# Interface mutations in a minibinder against a family 28 glycosyl transferase domain

The target was a glycosyl transferase family 28 C-terminal domain-containing protein from Pseudomonadota. Its site combined largely hydrophobic helical surfaces with polar loops.

Target sequence: MIFVTVGTQLGFPRLIQMVDELAEQLGLGVVAQIGNTTYVPQNVEYHPSMTPEVYDACFEKADLIIGHAGIGTILAAKKMKKPLIILPRLAIMGEHRNDHQLATADAVNGVVGVYRVSDKEQMLLLLKRRTELLPAGENASVSRDMLIDSLRAFFVAC

Starting 63-residue, four-helix binder: SIFDEFRLFDENLDKFKKMLKKQTKDEIKEMAEDYEKALKFVKDDPELLSLLKKIVKIIKSFL

The predicted pose of the binder on its target:
């Protein structure tokens, strides 16, 4: 089972649509937290929001996490030792007012078990090899460093 | 060192607040939610927890 999370407050239709299409193409079992959006996926189980208990259960059951490039989501994947694919929200796409998620994605670049994509083709390539992806959290000291680096990159980008 | 990050945050606080003023309410809520999620994973590091709580409080002040 793949768990997709974008948070509860803000939709991410580009990511959700991408996963919706690939779930059909590859026959994937997906549960998605889709946030505050009018886009309704056709090929995945979806929830606009989740209780913390349901969210934690989905995260624990998942073999793979797909999410926005939020530092909280990345730290959760590391804690739960899950492989994570991230797609950053982009200001040019109207998804955020600035590119702070790009700054977070840059700050975590090269972290074992965290895989960044920029489009559907890159997502497809990773999903074809999803059983070979390494879990996040291989290096236990990385969580502190990732958070600090994300904050540093964010403040510099301001 | 965490002291370097406190200094960097303090030196950039006005820029950070100016950036937050440009965000929509839904963007502020999303950012606050994400950083609040991160609080769970630094409970055993009181200095980083303190910094992160300070950041979350400032983000939420723009709601």
């Amino acid at each position: 089972m793949i768990f997709v999370t974008v948070g509860t407050q803000l939709g991410f239709p580009r990511l959700i649509q991408m996963v919706d299409e690939l779930a059909e193409q590859l026959g994937l079992g997906v549960v998605a937290q889709i946030g505050n959006t009018t886009y309704v996926p056709q090929n995945v189980e979806y929830h606009p929001s989740m209780t913390p208990e349901v969210y934690d259960a989905c995260f624990e059951k998942a073999d793979l996490i797909i999410g926005h490039a939020g530092i909280g989501t990345i730290l959760a994947a590391k804690k739960m030792k899950k492989p994570l694919i991230i797609l950053p929200r982009l200001a040019i796409m109207g998804e955020h007012r600035n590119d702070h998620q790009l700054a977070t994605a840059d700050a975590v670049n090269g972290v074992v078990g965290v895989y960044r994509v920029s489009d559907k083709e890159q997502m497809l390539l990773l999903l074809k090899r999803r059983t070979e992806l390494l879990p996040a959290g291989e290096n236990a000291s990385v969580s502190r460093d990732m958070l600090i680096d994300s904050l540093r990159a964010f403040f510099v980008a301001c | 060192s965490i002291f370097d990050e406190f200094r960097l945050f303090d030196e950039n606080l006005d820029k950070f607040k100016k950036m937050l003023k440009k965000q929509t309410k839904d963007e502020i809520k999303e950012m606050a939610e994400d950083y609040e999620k991160a609080l769970k994973f630094v409970k055993d590091d009181p200095e980083l927890l303190s910094l992160l709580k300070k950041i979350v409080k400032i983000i939420k002040s723009f709601l």

All structures and binding outcomes came from computational prediction, not measurement. Each design mutated the baseline, the best binder up to that point, and was compared with it.

## 1. Glu5Gln, Leu8Met and Glu33Gln

In helix 1, Glu5 touched target Ile148 and formed a salt bridge with Arg152, while Leu8 contacted Arg152 and Phe155. In helix 3, Glu33 hydrogen-bonded to target Thr8 and Gln9. The design ranked worse. No reliable pose emerged, leaving the cause unresolved.

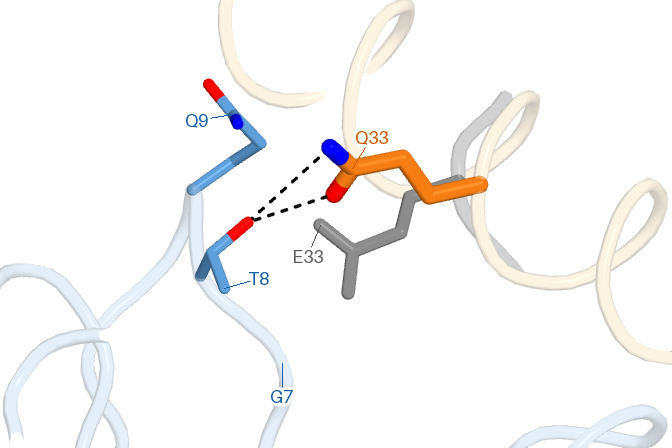
Glu33Gln beside target Gly7, Thr8 and Gln9, with the old side chain gray, the new one orange and target residues blue. Throughout, dashed lines are the polar contacts of just the one model drawn; the text counts only contacts that most of the models share.

## 2. Leu8Phe and Phe41Tyr

Leu8 lay against target Arg152 and Phe155, and Phe41, in helix 3, against Leu75, Ala76 and Lys79. The pair was predicted to be tolerated, without displacing the baseline. Both rings kept those partners, although binder Glu27 lost its salt bridge to Arg97.

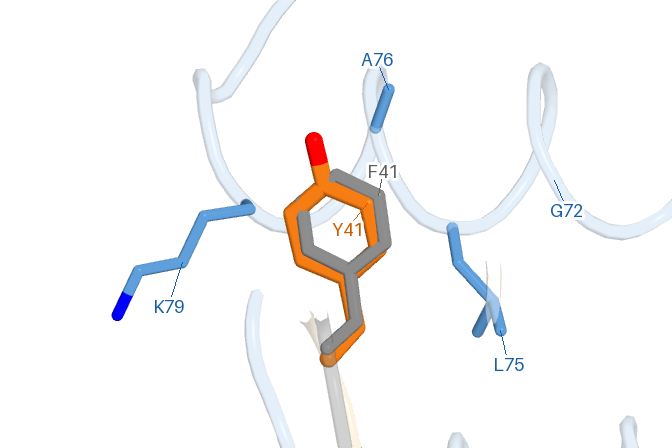
Phe41Tyr with target Gly72, Leu75, Ala76 and Lys79.

## 3. Leu8Phe

Leu8, next to target Arg152 and Phe155, was mutated alone. The ranking was essentially unchanged, and leucine stayed. Phenylalanine met the same residues, suggesting that either hydrophobic shape fitted.

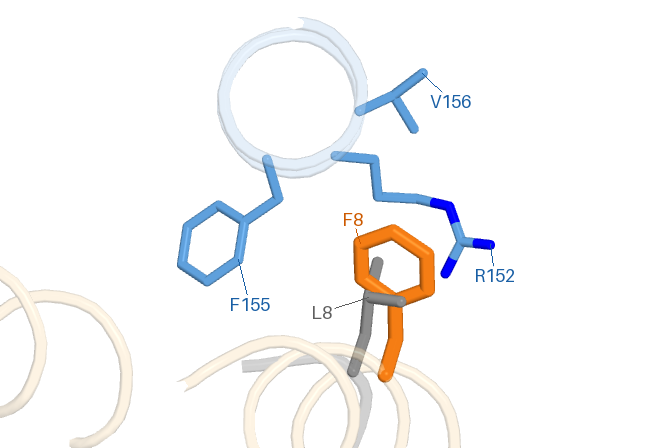
Leu8Phe with target Arg152, Phe155 and Val156.

## 4. Asp45Gln and Leu48Phe

Loop residue Asp45 formed a salt bridge with target Arg144, and Leu48, in helix 4, contacted Arg144 and Leu147. The design was predicted to bind far more weakly. Its placement was uncertain, and either lost charge or added bulk could have contributed.

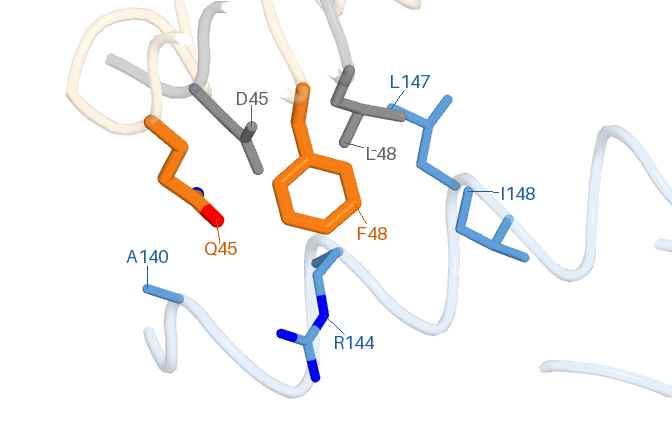
Leu48Phe and Asp45Gln with target Ala140, Arg144, Leu147 and Ile148.

## 5. Asp45Glu

This mutation lengthened the acid paired with target Arg144. It was predicted to be neutral and was not kept. Glu45 preserved the salt bridge and also rested against the arginine, so the pairing apparently accommodated either length.

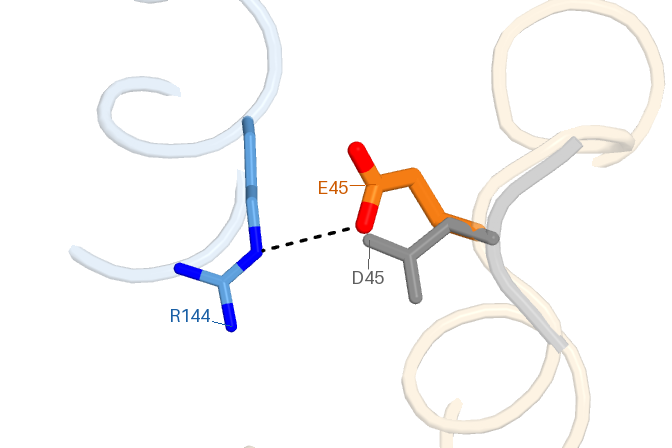
Asp45Glu with target Arg144.

## 6. Gln23Glu and Asp45Asn

Both residues sat in binder loops, Gln23 touching target Arg97 and Asp45 pairing with Arg144. Together the mutations ranked worse. No dependable pose was obtained. As in design 4, removing the charge at 45 was a plausible but unisolated cause.

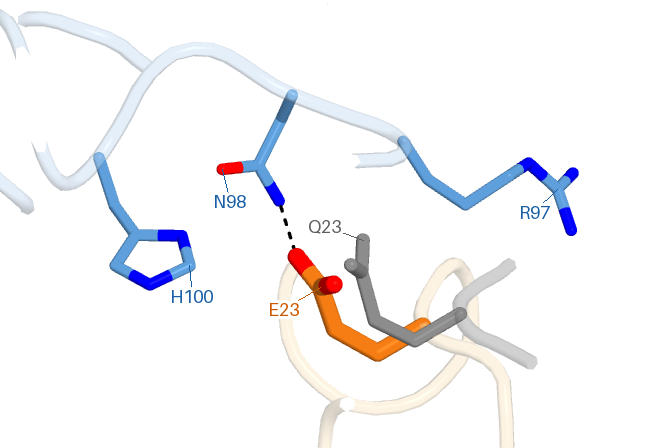
Gln23Glu with target Arg97, Asn98 and His100.

## 7. Gln23Met and Lys37Leu

Gln23 contacted target Arg97, while Lys37, in helix 3, hydrogen-bonded to Tyr55 and touched Gly72. The design was predicted to bind more tightly and became the baseline. Met23 only grazed the target, whereas Leu37 packed against Tyr55 and Gly72. Nonpolar packing may have outweighed the lost hydrogen bond, but neither mutation was tested alone.

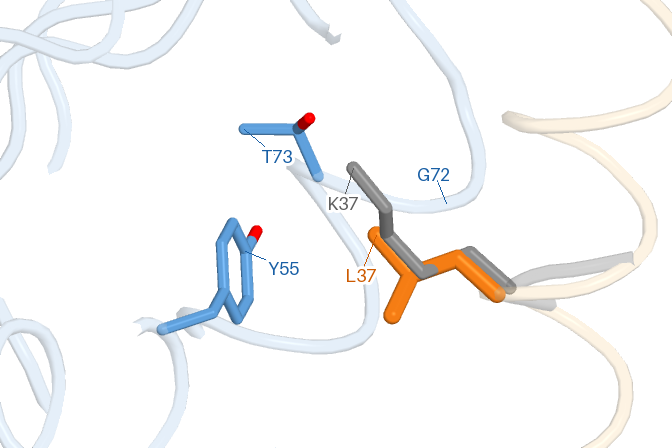
Lys37Leu with target Tyr55, Gly72 and Thr73.

## 8. Leu8Phe

In the new baseline, Leu8 contacted only target Arg152. Phenylalanine again ranked about the same and was not adopted. The ring also reached Phe155, with no evident benefit.

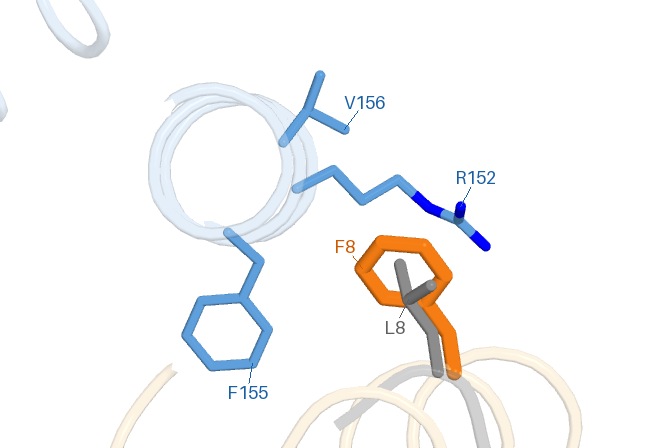
Leu8Phe beside target Arg152, Phe155 and Val156.

## 9. Phe16Asn, Leu52Lys and Ile55Val

Phe16, in helix 2, lay against target Phe154 and Phe155. In helix 4, Leu52 touched Leu147 and Ile55 touched Leu151. The combination was predicted to be severely damaging. It gave no trustworthy pose, perhaps because polar or smaller side chains suited this hydrophobic surface poorly.

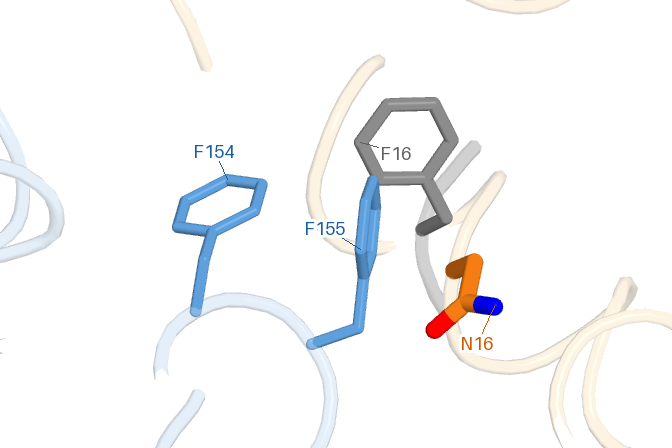
Phe16Asn with target Phe154 and Phe155.

## 10. Leu8Phe, Phe9Ile and Phe41Tyr

Leu8 touched target Arg152, its neighbor Phe9 touched Phe155, and Phe41 covered Leu75, Ala76 and Lys79. This design ranked better, and all three mutations were carried forward. Phe8 added Phe155, Ile9 and Tyr41 kept their partners, and binder Met31 regained contact with Phe154. Because the other two mutations had been neutral earlier, Phe9Ile or the combination may have mattered.

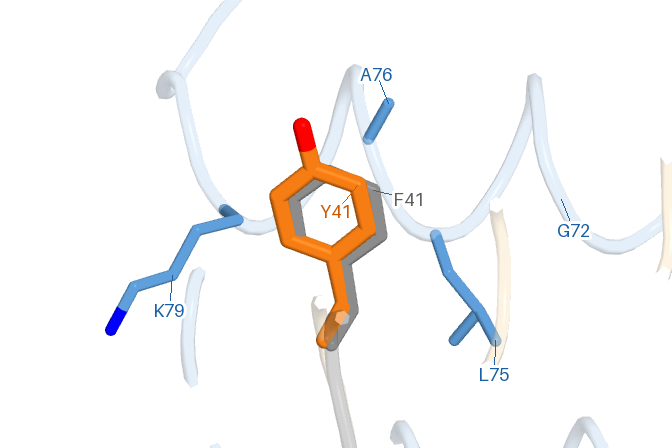
Phe41Tyr beside target Gly72, Leu75, Ala76 and Lys79.

## 11. Asp34Gly and Leu52Val

Asp34, in helix 3, touched target Gly70 and hydrogen-bonded to the backbone of Ile71, Gly72 and Thr73. Leu52 contacted Leu147. Predicted binding was much weaker. Val52 kept its partner, but Gly34 made only marginal contact, and binder Glu30 lost its hydrogen bond to His68. Aspartate is well suited to the exposed backbone amides at a helix start, so its removal was the likelier cause.

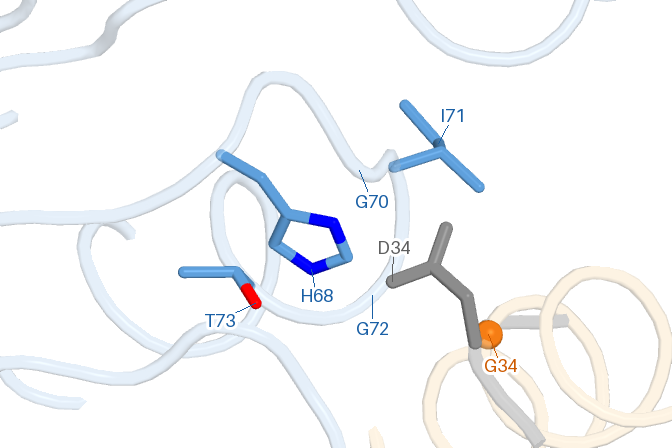
Asp34Gly with target His68, Gly70, Ile71, Gly72 and Thr73.

## 12. Ala38Gly

Ala38, in helix 3, only brushed target Gly72 and Leu75. The mutation was predicted to be advantageous and entered the baseline. Glycine made similarly little contact, but binder Asp34 gained His68 and Gly72, and Phe16 gained Leu151, while some packing elsewhere was lost. Removing the methyl group may have let the helix settle closer.

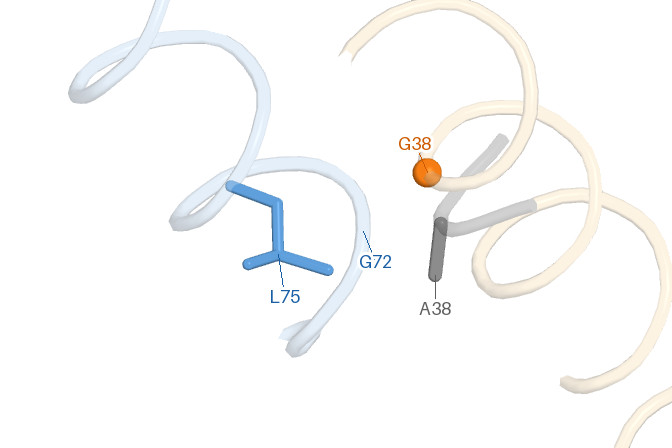
Ala38Gly with target Gly72 and Leu75.

## 13. Leu37Thr

Leu37 packed against target Tyr55 and Gly72. With threonine, the design ranked worse. Thr37 reached only Tyr55, and binder Asp34 lost its Gly72 contact and its hydrogen bond to Thr73. The shorter side chain probably filled this space less well.

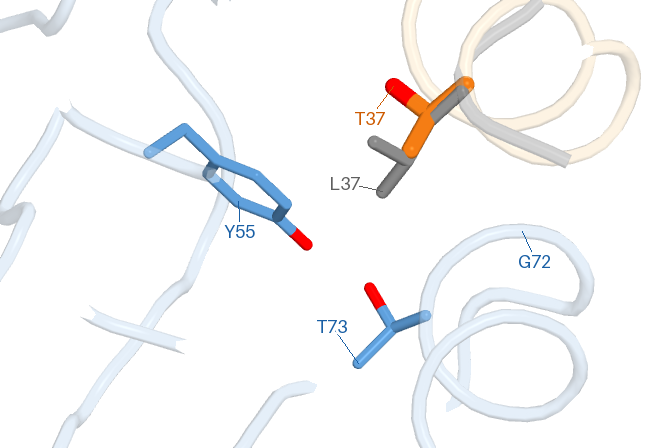
Leu37Thr with target Tyr55, Gly72 and Thr73.

## 14. Glu30Lys, Glu33Phe and Asp45Glu

Glu30, in helix 3, touched target Gln9 and Leu10, hydrogen-bonded to His68 and formed a salt bridge with Arg89. Glu33 hydrogen-bonded to Thr8, and Asp45 paired with Arg144. The design ranked far worse, with no credible pose. Asp45Glu had been tolerated earlier, which pointed toward the charge reversal near Arg89, the loss of Glu33, or both.

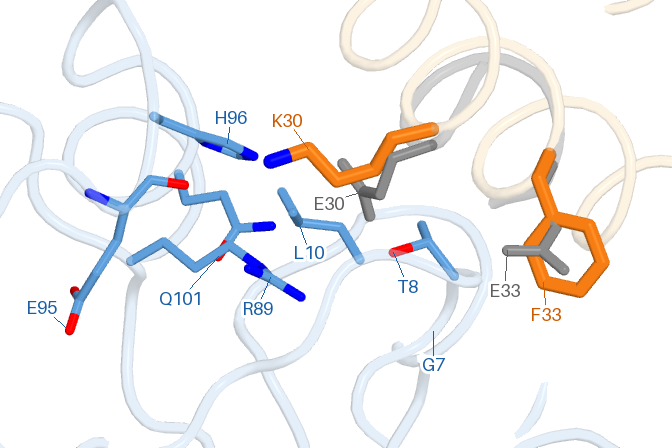
Glu30Lys and Glu33Phe with target Gly7, Thr8, Leu10, Arg89, Glu95, His96 and Gln101.

## 15. Glu33Phe

Glu33 lay along target Gly7, Thr8 and Gln9, hydrogen-bonding to both the side chain and backbone of Thr8. This single mutation was predicted to be highly damaging. Phe33 still touched Gly7 and Thr8 but could not form those bonds, suggesting that packing was no substitute for them.

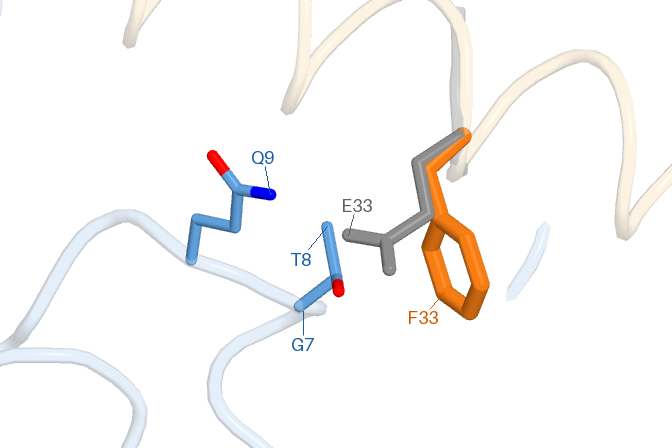
Glu33Phe with target Gly7, Thr8 and Gln9.

## 16. Glu5Phe

Glu5 now touched target Ile148 and sat near the like-charged Asp145. The mutant was predicted to bind more tightly and became the baseline. In a shifted pose, Phe5 packed among Ile71, Ala103, Thr104, Ala107 and Leu151, while binder Ile2 moved from Arg144 to Leu75 and Val108. Filling a largely nonpolar pocket and relieving charge repulsion probably both helped.

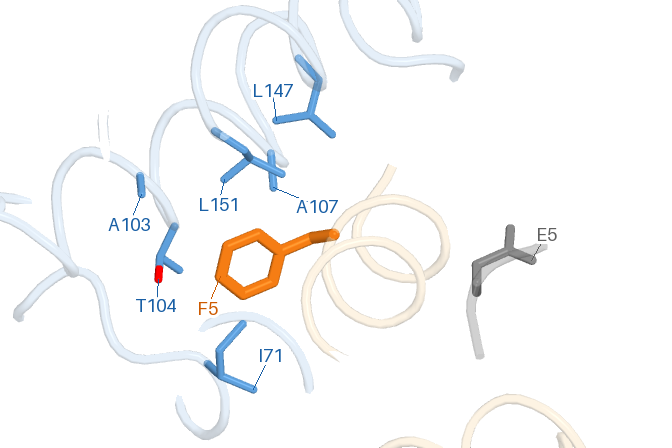
Glu5Phe, with the old binder laid onto the new pose, beside target Ile71, Ala103, Thr104, Ala107, Leu147 and Leu151.

## 17. Glu27Asp

Glu27, in helix 3, contacted target His96 and Arg97 and hydrogen-bonded to the Arg97 backbone. Shortening it left the ranking about level, and the baseline stood. Asp27 no longer packed against Arg97 but kept the hydrogen bond and the His96 contact, which may have sufficed.

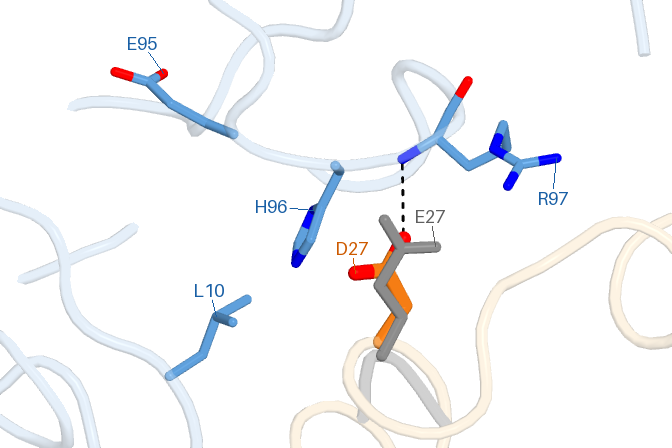
Glu27Asp with target Leu10, Glu95, His96 and Arg97.

## Final design and target preferences

Design 16 was the overall best, ranking far better than the start with a confidently predicted interface. It carried Glu5Phe, Leu8Phe, Phe9Ile, Gln23Met, Lys37Leu, Ala38Gly and Phe41Tyr.

Final sequence: SIFDFFRFIDENLDKFKKMLKKMTKDEIKEMAEDYELGLKYVKDDPELLSLLKKIVKIIKSFL

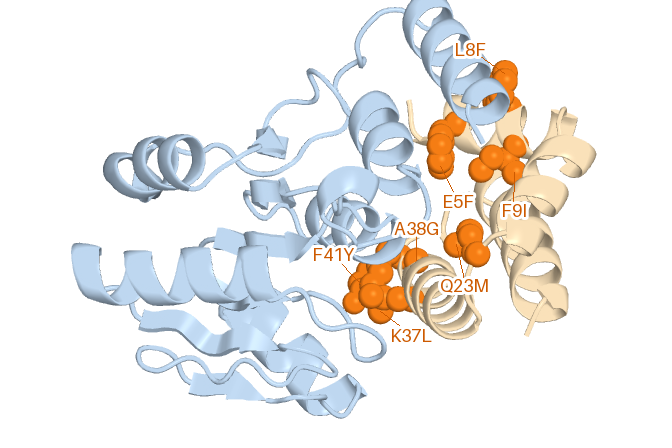
The final complex, with the target pale blue, the binder pale orange and side chains differing from the start as orange spheres.

The predictions favored acids on binder helix 3 facing the target's polar groups: Glu33 at Thr8 and, on evidence from combined mutations, Asp34 at the Ile71 and Gly72 backbone and Glu30 at Arg89. Either acid served at position 27. The same helix did best with leucine at 37, against Tyr55, and glycine at 38.

On the target's nonpolar surface, the predictions favored phenylalanine at binder position 5, between Ile71 and Leu151. Phe8 and Phe16 covered target Phe155, Met19 covered Phe154, and Tyr41 lay over Leu75, Ala76 and Lys79. Target Arg144 paired with an acid, initially Asp45 and finally Asp4, and helix 4 no longer featured in the final interface.

The predictions argued most directly against phenylalanine at 33 and threonine at 37. Less certainly, they disfavored removing the side chain at 34, reversing the charge at 30, leaving Arg144 without an acidic partner, and facing the hydrophobic surface with polar residues.